# Designing a minibinder against a Sel1 repeat protein

The target is a Sel1 repeat family protein, or possibly one domain of it, from the nematode Panagrolaimus sp. PS1159.

Target sequence: MGGINEAQHALGLAYEYGIGINKDCQKAAKWYEKAVKKGFIASAYKLGELYSNGLGVEKSDIKAFYHFKFGADEGDTEAMINLANSYIIADGTEKL

Starting minibinder, 82 residues: SAVERALSVYLFAIRVLIASRRMGSRELAAEIRELSRRIDGLGPPPDEPENREIFLELAAASRGLRAFLRARLRAVERREAQ

This is the structural model for those sequences.
């Protein structure tokens, strides 16, 4: 098993930032999804960011929240921080 | 495995890219030669379709970084000649 999900995550990063290949956030999201399905939880944080900003995917705060929560439930610190920020933003939006 | 070797080569290329900001032309040229050696040493793509796709994409990304690093080497060489 070793390395497949990490390699998929690396391709996600490569496409997101155009590192050695042309930037393509749609492909980045697809590679991150494959990595998450293979158990690479750090990709959930990245995928949440893509949905939150509509990069390569249709912007969706609901899907971003889902992916951040999935990463947080698996113990990813960055996902936990972003999940908390999503709650703060939603609460602030409701008051405004 | 072939995917792990391709990932290792790509991660090496990334490390060279990051470190290249502090390299002179001689050091950078040596790192590009080492990157080329590692790319050449990858061997054939695996037969399994999913692994084959990952391998080919990482190899292509590694070659893309090498091309970028070669262009940076040219710029460093020009600066040193001034």
């Amino acid at each position: 098993m070793g390395g497949i999900n990490e390699a998929q995550h690396a391709l996600g990063l490569a496409y997101e930032y155009g590192i050695g290949i042309n930037k393509d956030c749609q492909k980045a999201a697809k590679w991150y999804e494959k990595a998450v399905k293979k158990g690479f939880i750090a990709s959930a944080y990245k995928l949440g960011e893509l949905y939150s900003n509509g990069l390569g995917v249709e912007k969706s705060d609901i899907k971003a929240f889902y992916h951040f929560k999935f990463g947080a439930d698996e113990g990813d610190t960055e996902a936990m921080i972003n999940l908390a920020n999503s709650y703060i933003i939603a609460d602030g939006t409701e008051k405004l | 495995s072939a995917v792990e070797r391709a990932l290792s080569v790509y991660l090496f290329a990334i490390r060279v890219l990051i470190a290249s900001r502090r390299m002179g032309s001689r050091e950078l040229a040596a790192e590009i030669r080492e990157l080329s050696r590692r790319i050449d040493g990858l061997g054939p793509p695996p037969d399994e379709p999913e692994n084959r796709e990952i391998f080919l994409e990482l190899a292509a990304a590694s070659r893309g970084l090498r091309a970028f690093l070669r262009a940076r080497l040219r710029a460093v060489e020009r600066r040193e000649a001034q």

The site spans the target's helical residues Ile4, Glu6, Ala7, Gln8, Ala10, Leu11, Ala14, Tyr15, Trp31, Lys34 and Lys38, and its loop residues Gly3, Ile19, Gly20 and Ile21. The binder faces it with helices 1 and 3.

All structures and binding outcomes here are computational estimates, and none has been measured. Every substitution is in the binder, and each mutant is made from and compared with the reference, the best design so far.

## Helix 3 along the target's helices

What happens when Glu50→His is combined with Leu58→Tyr? Glu50 hydrogen-bonds to target Gln8 and forms a salt bridge with target Lys38, while Leu58 rests against target Leu11.

The pair is predicted to impair binding severely, and the mutant cannot be placed reliably on the target. Lost charge pairing, an oversized ring or both could be responsible.

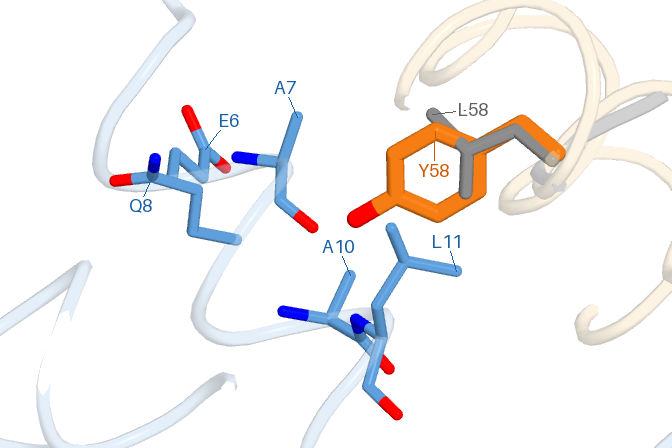
Leu58→Tyr, laid onto the reference's pose near target Ala7, Ala10 and Leu11, with the old side chain gray, the new one orange and target residues blue. These views use one predicted model apiece and draw its polar contacts as dashes; a bond that most other predictions lack is treated as absent in the text.

How does Glu53→Ser fare? Glu53 lies against target Trp31 and pairs with target Lys34.

This substitution is predicted to impair binding. Serine only grazes Trp31 and forms no salt bridge. Binder Glu57 gains contact and a hydrogen bond with Trp31, but apparently cannot make up for the missing reach and charge.

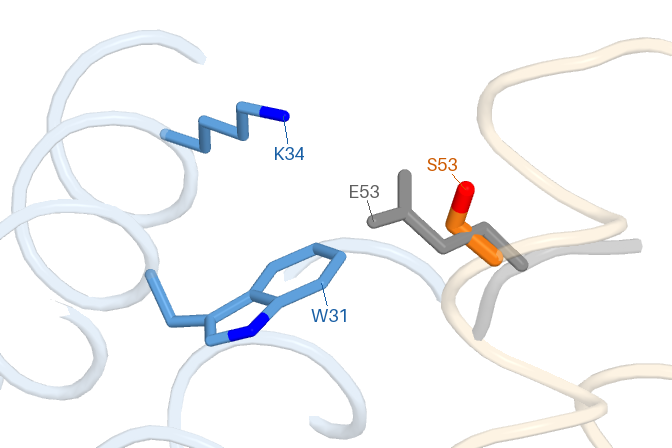
Glu53→Ser beside target Trp31 and Lys34.

What follows from Leu58→Met with Leu65→Asp? Leu58 touches target Leu11, and Leu65 covers Ile19 and Gly20 in the target's loop.

Together they are predicted to impair binding. Met58 reaches target Ala7 as well as Leu11, while Asp65 trades nonpolar contact for a hydrogen bond to the target's Gly20 backbone. That may be a poor exchange, though neither substitution is tested alone.

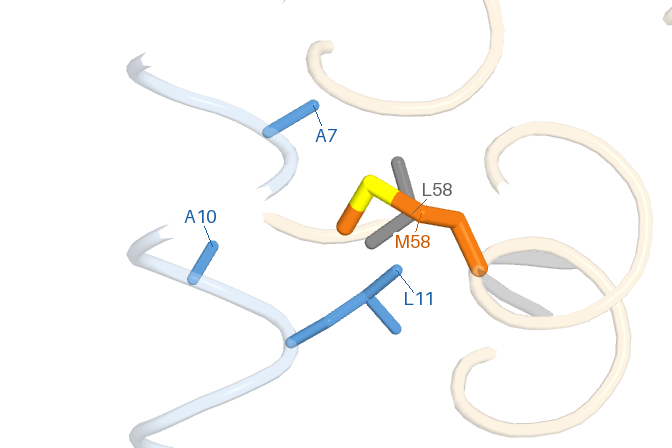
Leu58→Met beside target Ala7, Ala10 and Leu11.

And if Leu58→Met accompanies Ile14→Leu? Leu58 sits against target Leu11, and Ile14, on helix 1, just brushes target Ile19.

The prediction is again impaired binding. Leu14 remains marginal and Met58 spreads across target Ala7, Ala10 and Leu11, but binder Ile54 loses contact with that leucine. The wider reach may come at a neighbor's expense.

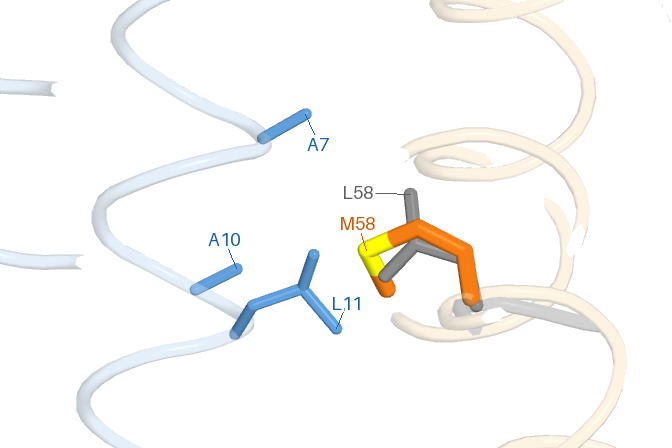
Leu58→Met, from the mutant with Ile14→Leu, near target Ala7, Ala10 and Leu11.

## Helix 1 opposite target Glu6 and Ala7

What do Leu7→Tyr and Glu50→Gly do together? Leu7 leans on target Glu6 and Ala7, and Glu50 bonds with target Gln8 and Lys38.

They are predicted to impair binding. Tyrosine keeps leucine's contacts and adds target Ala10, but glycine has no lasting contact. Losing Glu50's polar bonds, and perhaps some helix stability, could outweigh anything the ring adds.

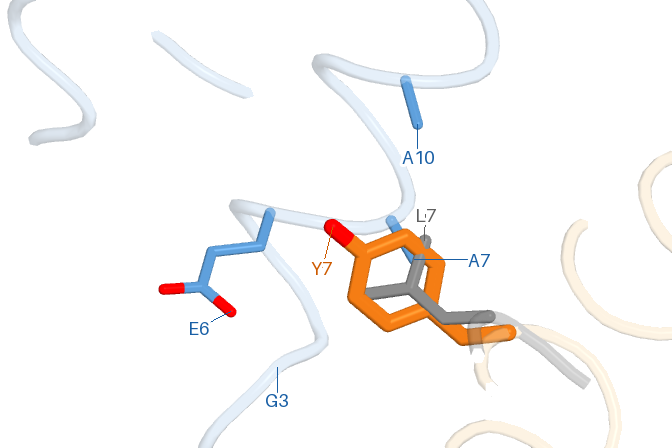
Leu7→Tyr among target Gly3, Glu6, Ala7 and Ala10.

How about Leu7→Asn alone, replacing the leucine against target Glu6 and Ala7 with a polar amide?

Binding is predicted to be impaired. Asn7 touches only Ala7, and the salt bridge between binder Glu53 and target Lys34 also disappears. A small polar group probably covers this patch less well than leucine.

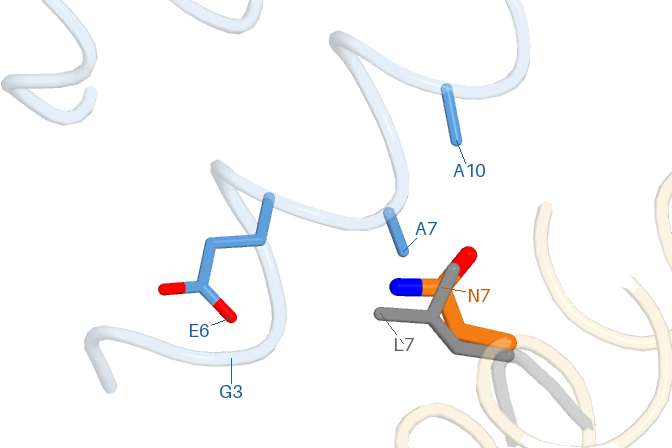
Leu7→Asn among target Gly3, Glu6, Ala7 and Ala10.

What does Leu7→Glu do at that same contact with target Glu6 and Ala7?

It is predicted to impair binding greatly. Glu7 still touches Ala7 but brings its negative charge close to Glu6. Repulsion would explain why the penalty exceeds that of neutral asparagine.

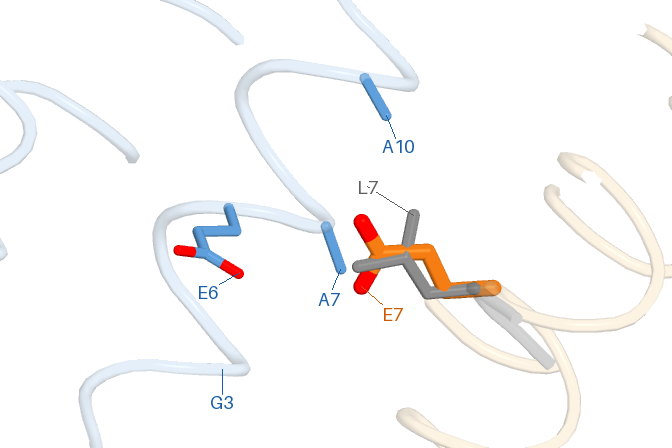
Leu7→Glu among target Gly3, Glu6, Ala7 and Ala10.

## The central stretch of helix 3

What is the effect of Ala61→Trp? The alanine makes only glancing contact with target Ile19, Gly20 and Ile21.

Predicted binding is badly impaired, and no dependable binding arrangement emerges. The alanine probably sits where the two proteins approach too closely to admit an indole ring.

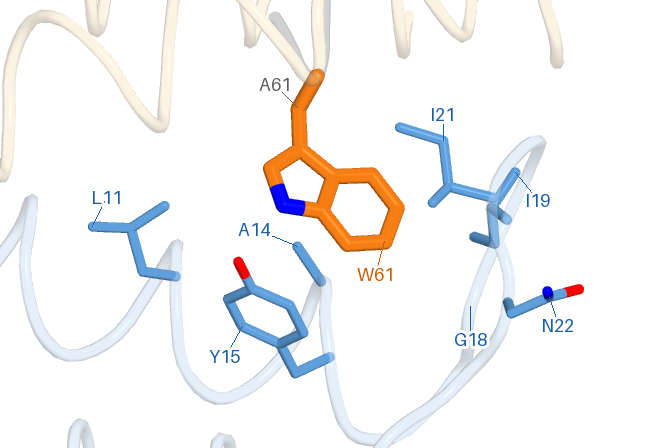
Ala61→Trp near target Leu11, Ala14, Tyr15, Ile19 and Ile21.

How do Asn51→Leu and Leu58→Phe fare? Asn51 skims target Ile4, and Leu58 meets target Leu11.

This mutant is predicted to impair binding sharply. Leu51 settles against Ile4, and Phe58 contacts target Ala7, Ala10 and Leu11. Binder Ile14 and Glu57 gain contact with target Ile19 and Trp31, respectively. However, binder Val3 leaves target Ile4, and binder Leu7 leaves target Glu6 and Ala7. The added bulk may pry the start of helix 1 away.

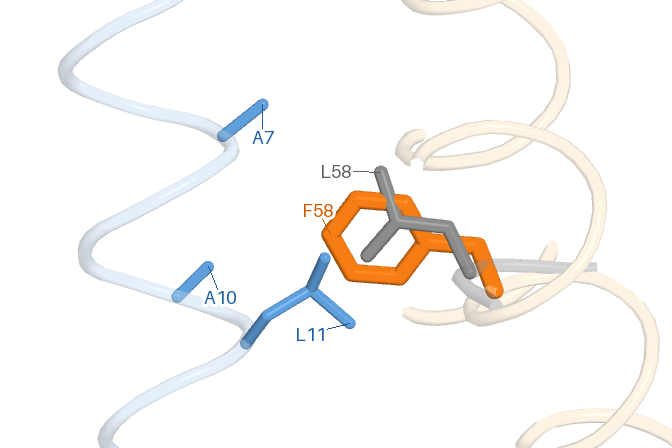
Leu58→Phe beside target Ala7, Ala10 and Leu11.

What comes of Glu53→Ile, at the residue that touches target Trp31 and pairs with target Lys34?

Isoleucine is predicted to impair binding. It keeps the Trp31 contact but cannot form the salt bridge. Together with the serine result, this suggests that glutamate's charge matters and that covering the ring is not enough.

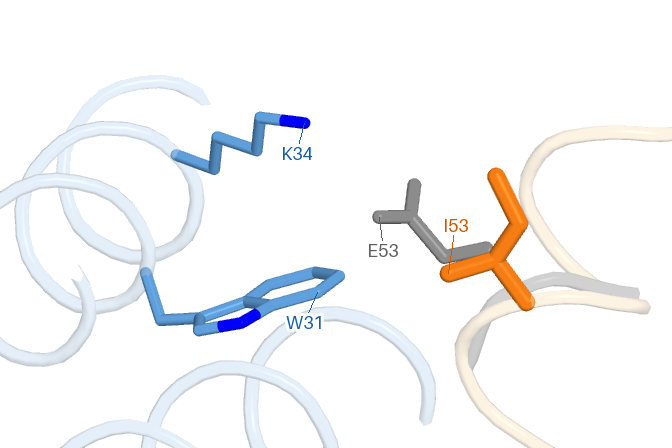
Glu53→Ile beside target Trp31 and Lys34.

## Helices 1 and 3 around the target's loop and first helix

What does Leu17→Pro do in helix 1, where the leucine has no consistent contact with the target?

It is predicted to leave binding essentially unchanged, and it is not kept. Proline also stays clear of the target, while binder Ala61 moves against target Gly20. Distance from the interface may explain the tolerance, although proline generally destabilizes helices.

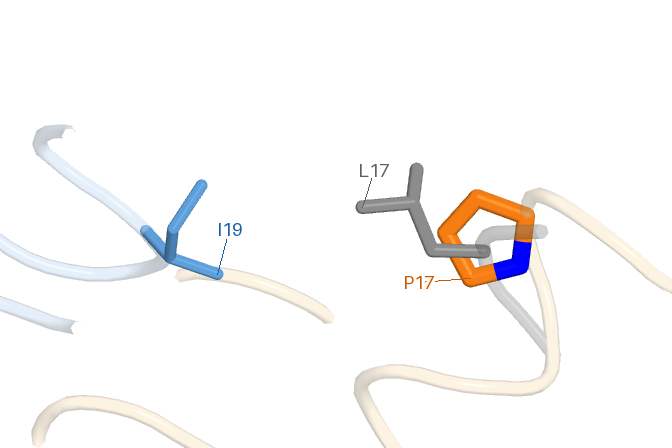
Leu17→Pro with target Ile19.

What results from Glu4→Val with Ala61→Arg? Glu4 grazes target Gly2 and Gly3, and Ala61 lightly meets the target's loop from Ile19 to Ile21.

A large impairment of binding is predicted, with the binder's position left uncertain. Crowding by arginine would fit the tryptophan result, but valine may also contribute.

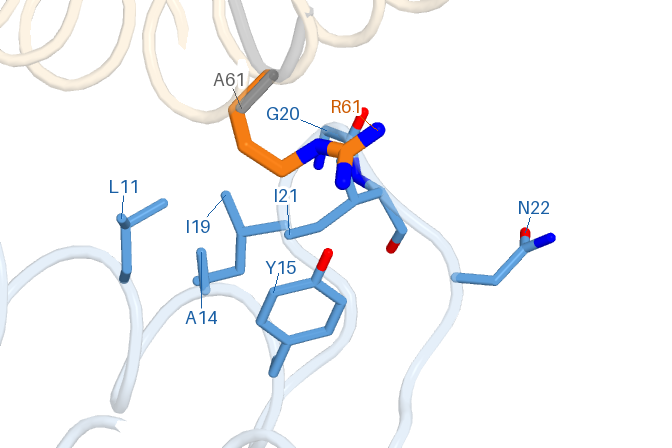
Ala61→Arg, laid onto the reference's pose near target Leu11, Ala14, Tyr15 and Ile19 to Asn22.

How does Leu11→Arg fare? This binder leucine, in helix 1, makes no sustained contact with the target.

The substitution is predicted to improve binding, and the mutant becomes the reference. Arg11 lies along target Glu6 and forms a salt bridge with it. Its length and positive charge apparently exploit the same acid that seems to repel glutamate at binder position 7.

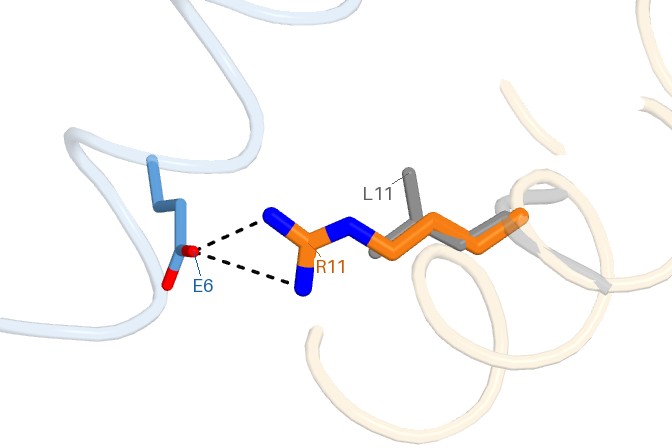
Leu11→Arg beside target Glu6.

With Arg11 in place, what do Ile14→Leu and Ala61→Leu do? Ile14 brushes target Ile19, and Ala61 skims target Ile19, Gly20 and Ile21.

They are predicted to impair binding heavily, leaving no trustworthy model of the complex. Bulk at position 61 is again a suspect, though its effect cannot be separated from that of Leu14.

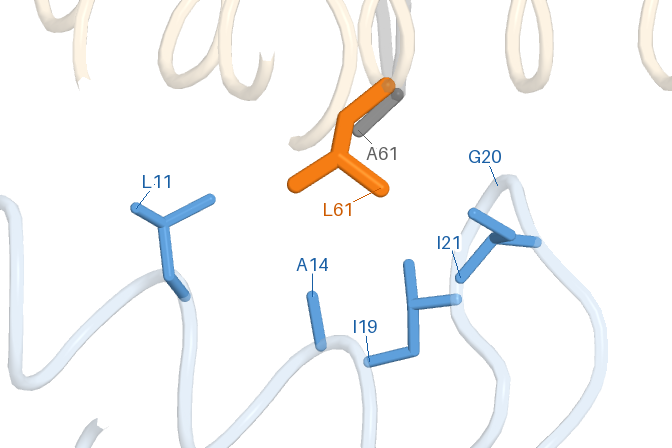
Ala61→Leu near target Leu11, Ala14, Ile19, Gly20 and Ile21.

What happens with Ile18→Arg and Asn51→Glu? Ile18 has no regular partner on the target, and Asn51 only just reaches target Ile4.

The combination is predicted to improve binding, so both substitutions join Arg11 in the reference. Glu51 lies against Ile4, perhaps helped by its longer side chain. Arg18 makes no steady contact, so any benefit from it would presumably be indirect. Neither can be credited alone.

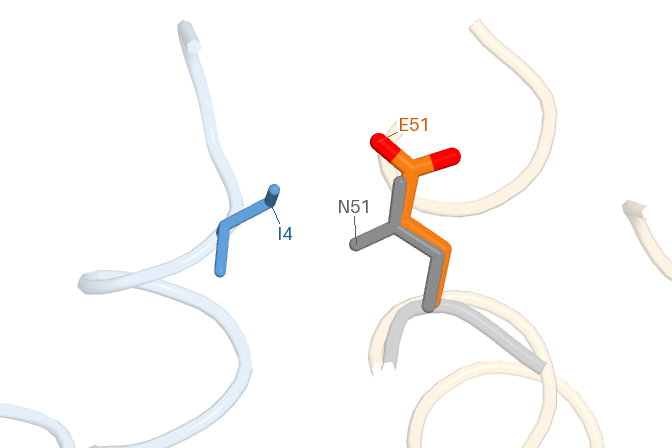
Asn51→Glu beside target Ile4.

How do Glu57→Phe and Gly64→Ser fare? Glu57 touches target Leu11 and Tyr15 and hydrogen-bonds to the latter, while Gly64 grazes target Gly20.

Binding is predicted to be strongly impaired, and the mutant has no reliable placement. Phenylalanine cannot supply the hydrogen bond, and even serine might crowd the loop, so either could be at fault.

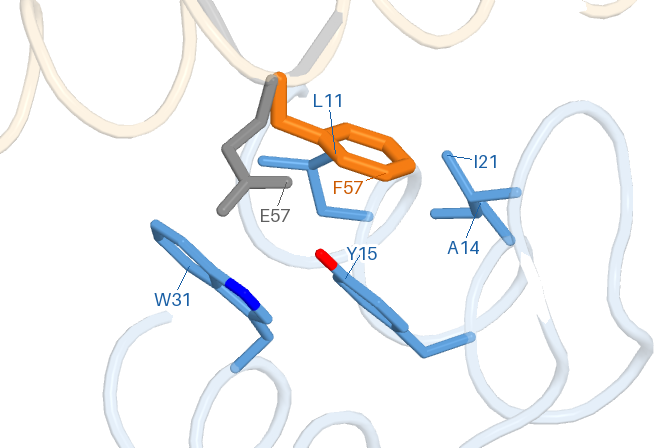
Glu57→Phe, laid onto the reference's pose near target Leu11, Ala14, Tyr15, Ile21 and Trp31.

What follows from Tyr10→His with Ala61→Leu? Tyr10 hydrogen-bonds to the backbone of target Ile19, and Ala61 now rests on target Gly20.

These substitutions are predicted to impair binding. His10 loses the hydrogen bond and merely brushes target Ala10, while Leu61 contacts target Leu11, Ala14 and Ile21. Binder Glu57 gains target Trp31 but no longer lies against Tyr15, and binder Arg11 loses its salt bridge. Leucine can therefore be accommodated, but perhaps only through a shift that costs other contacts.

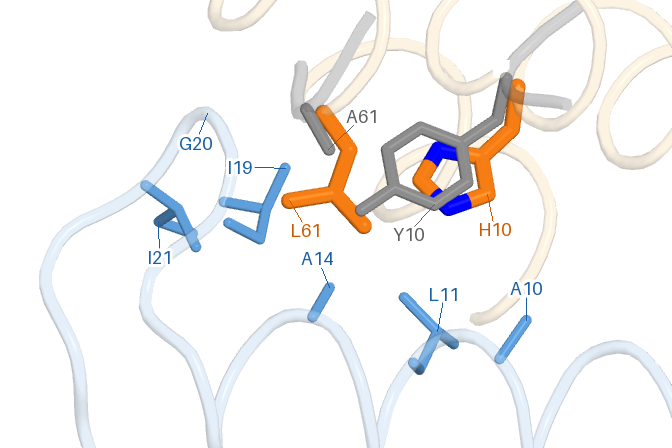
Ala61→Leu and Tyr10→His near target Ala10, Leu11, Ala14, Ile19, Gly20 and Ile21.

## What the target wants from a binder

The best design carries Leu11→Arg, Ile18→Arg and Asn51→Glu. It is predicted to bind far better than the starting design, and its interface is modelled with confidence.

Final sequence: SAVERALSVYRFAIRVLRASRRMGSRELAAEIRELSRRIDGLGPPPDEPEEREIFLELAAASRGLRAFLRARLRAVERREAQ

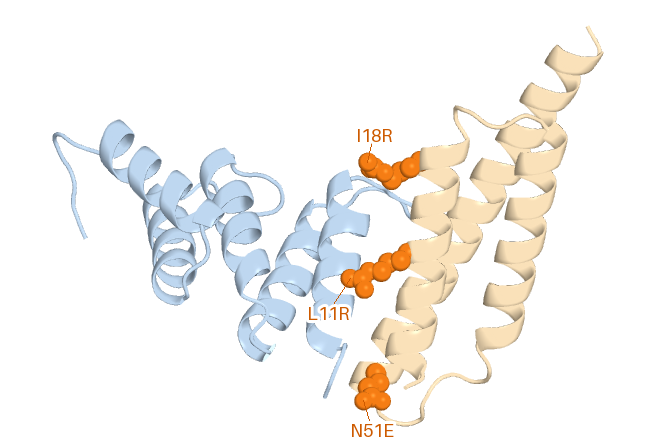
The final complex, with the target pale blue, the binder pale orange and side chains that differ from the start as orange spheres.

The predictions favor a core of moderately sized nonpolar side chains: binder Leu7 against target Glu6 and Ala7, Ile54 (never varied) and Leu58 against target Leu11, and Leu65 over the target's loop. Near that loop they favor the small Ala61 and Gly64, and Tyr10 for its bond to the target's Ile19 backbone.

Around the core, they favor long, complementary polar groups: binder Arg11 for target Glu6, Glu50 for Gln8 and Lys38, Glu53 for Trp31 and Lys34, and Glu57 for Tyr15. Binder Glu51, against target Ile4, is favored together with Arg18. Only at binder positions 7, 11, 53 and 61 are these preferences backed by single substitutions.

The predictions argue against an acid at binder position 7, loss of the charge at 53, bulk at 61 and, less certainly, aromatic rings at 58. Extra contacts do not appear to help when they displace those the binder already makes.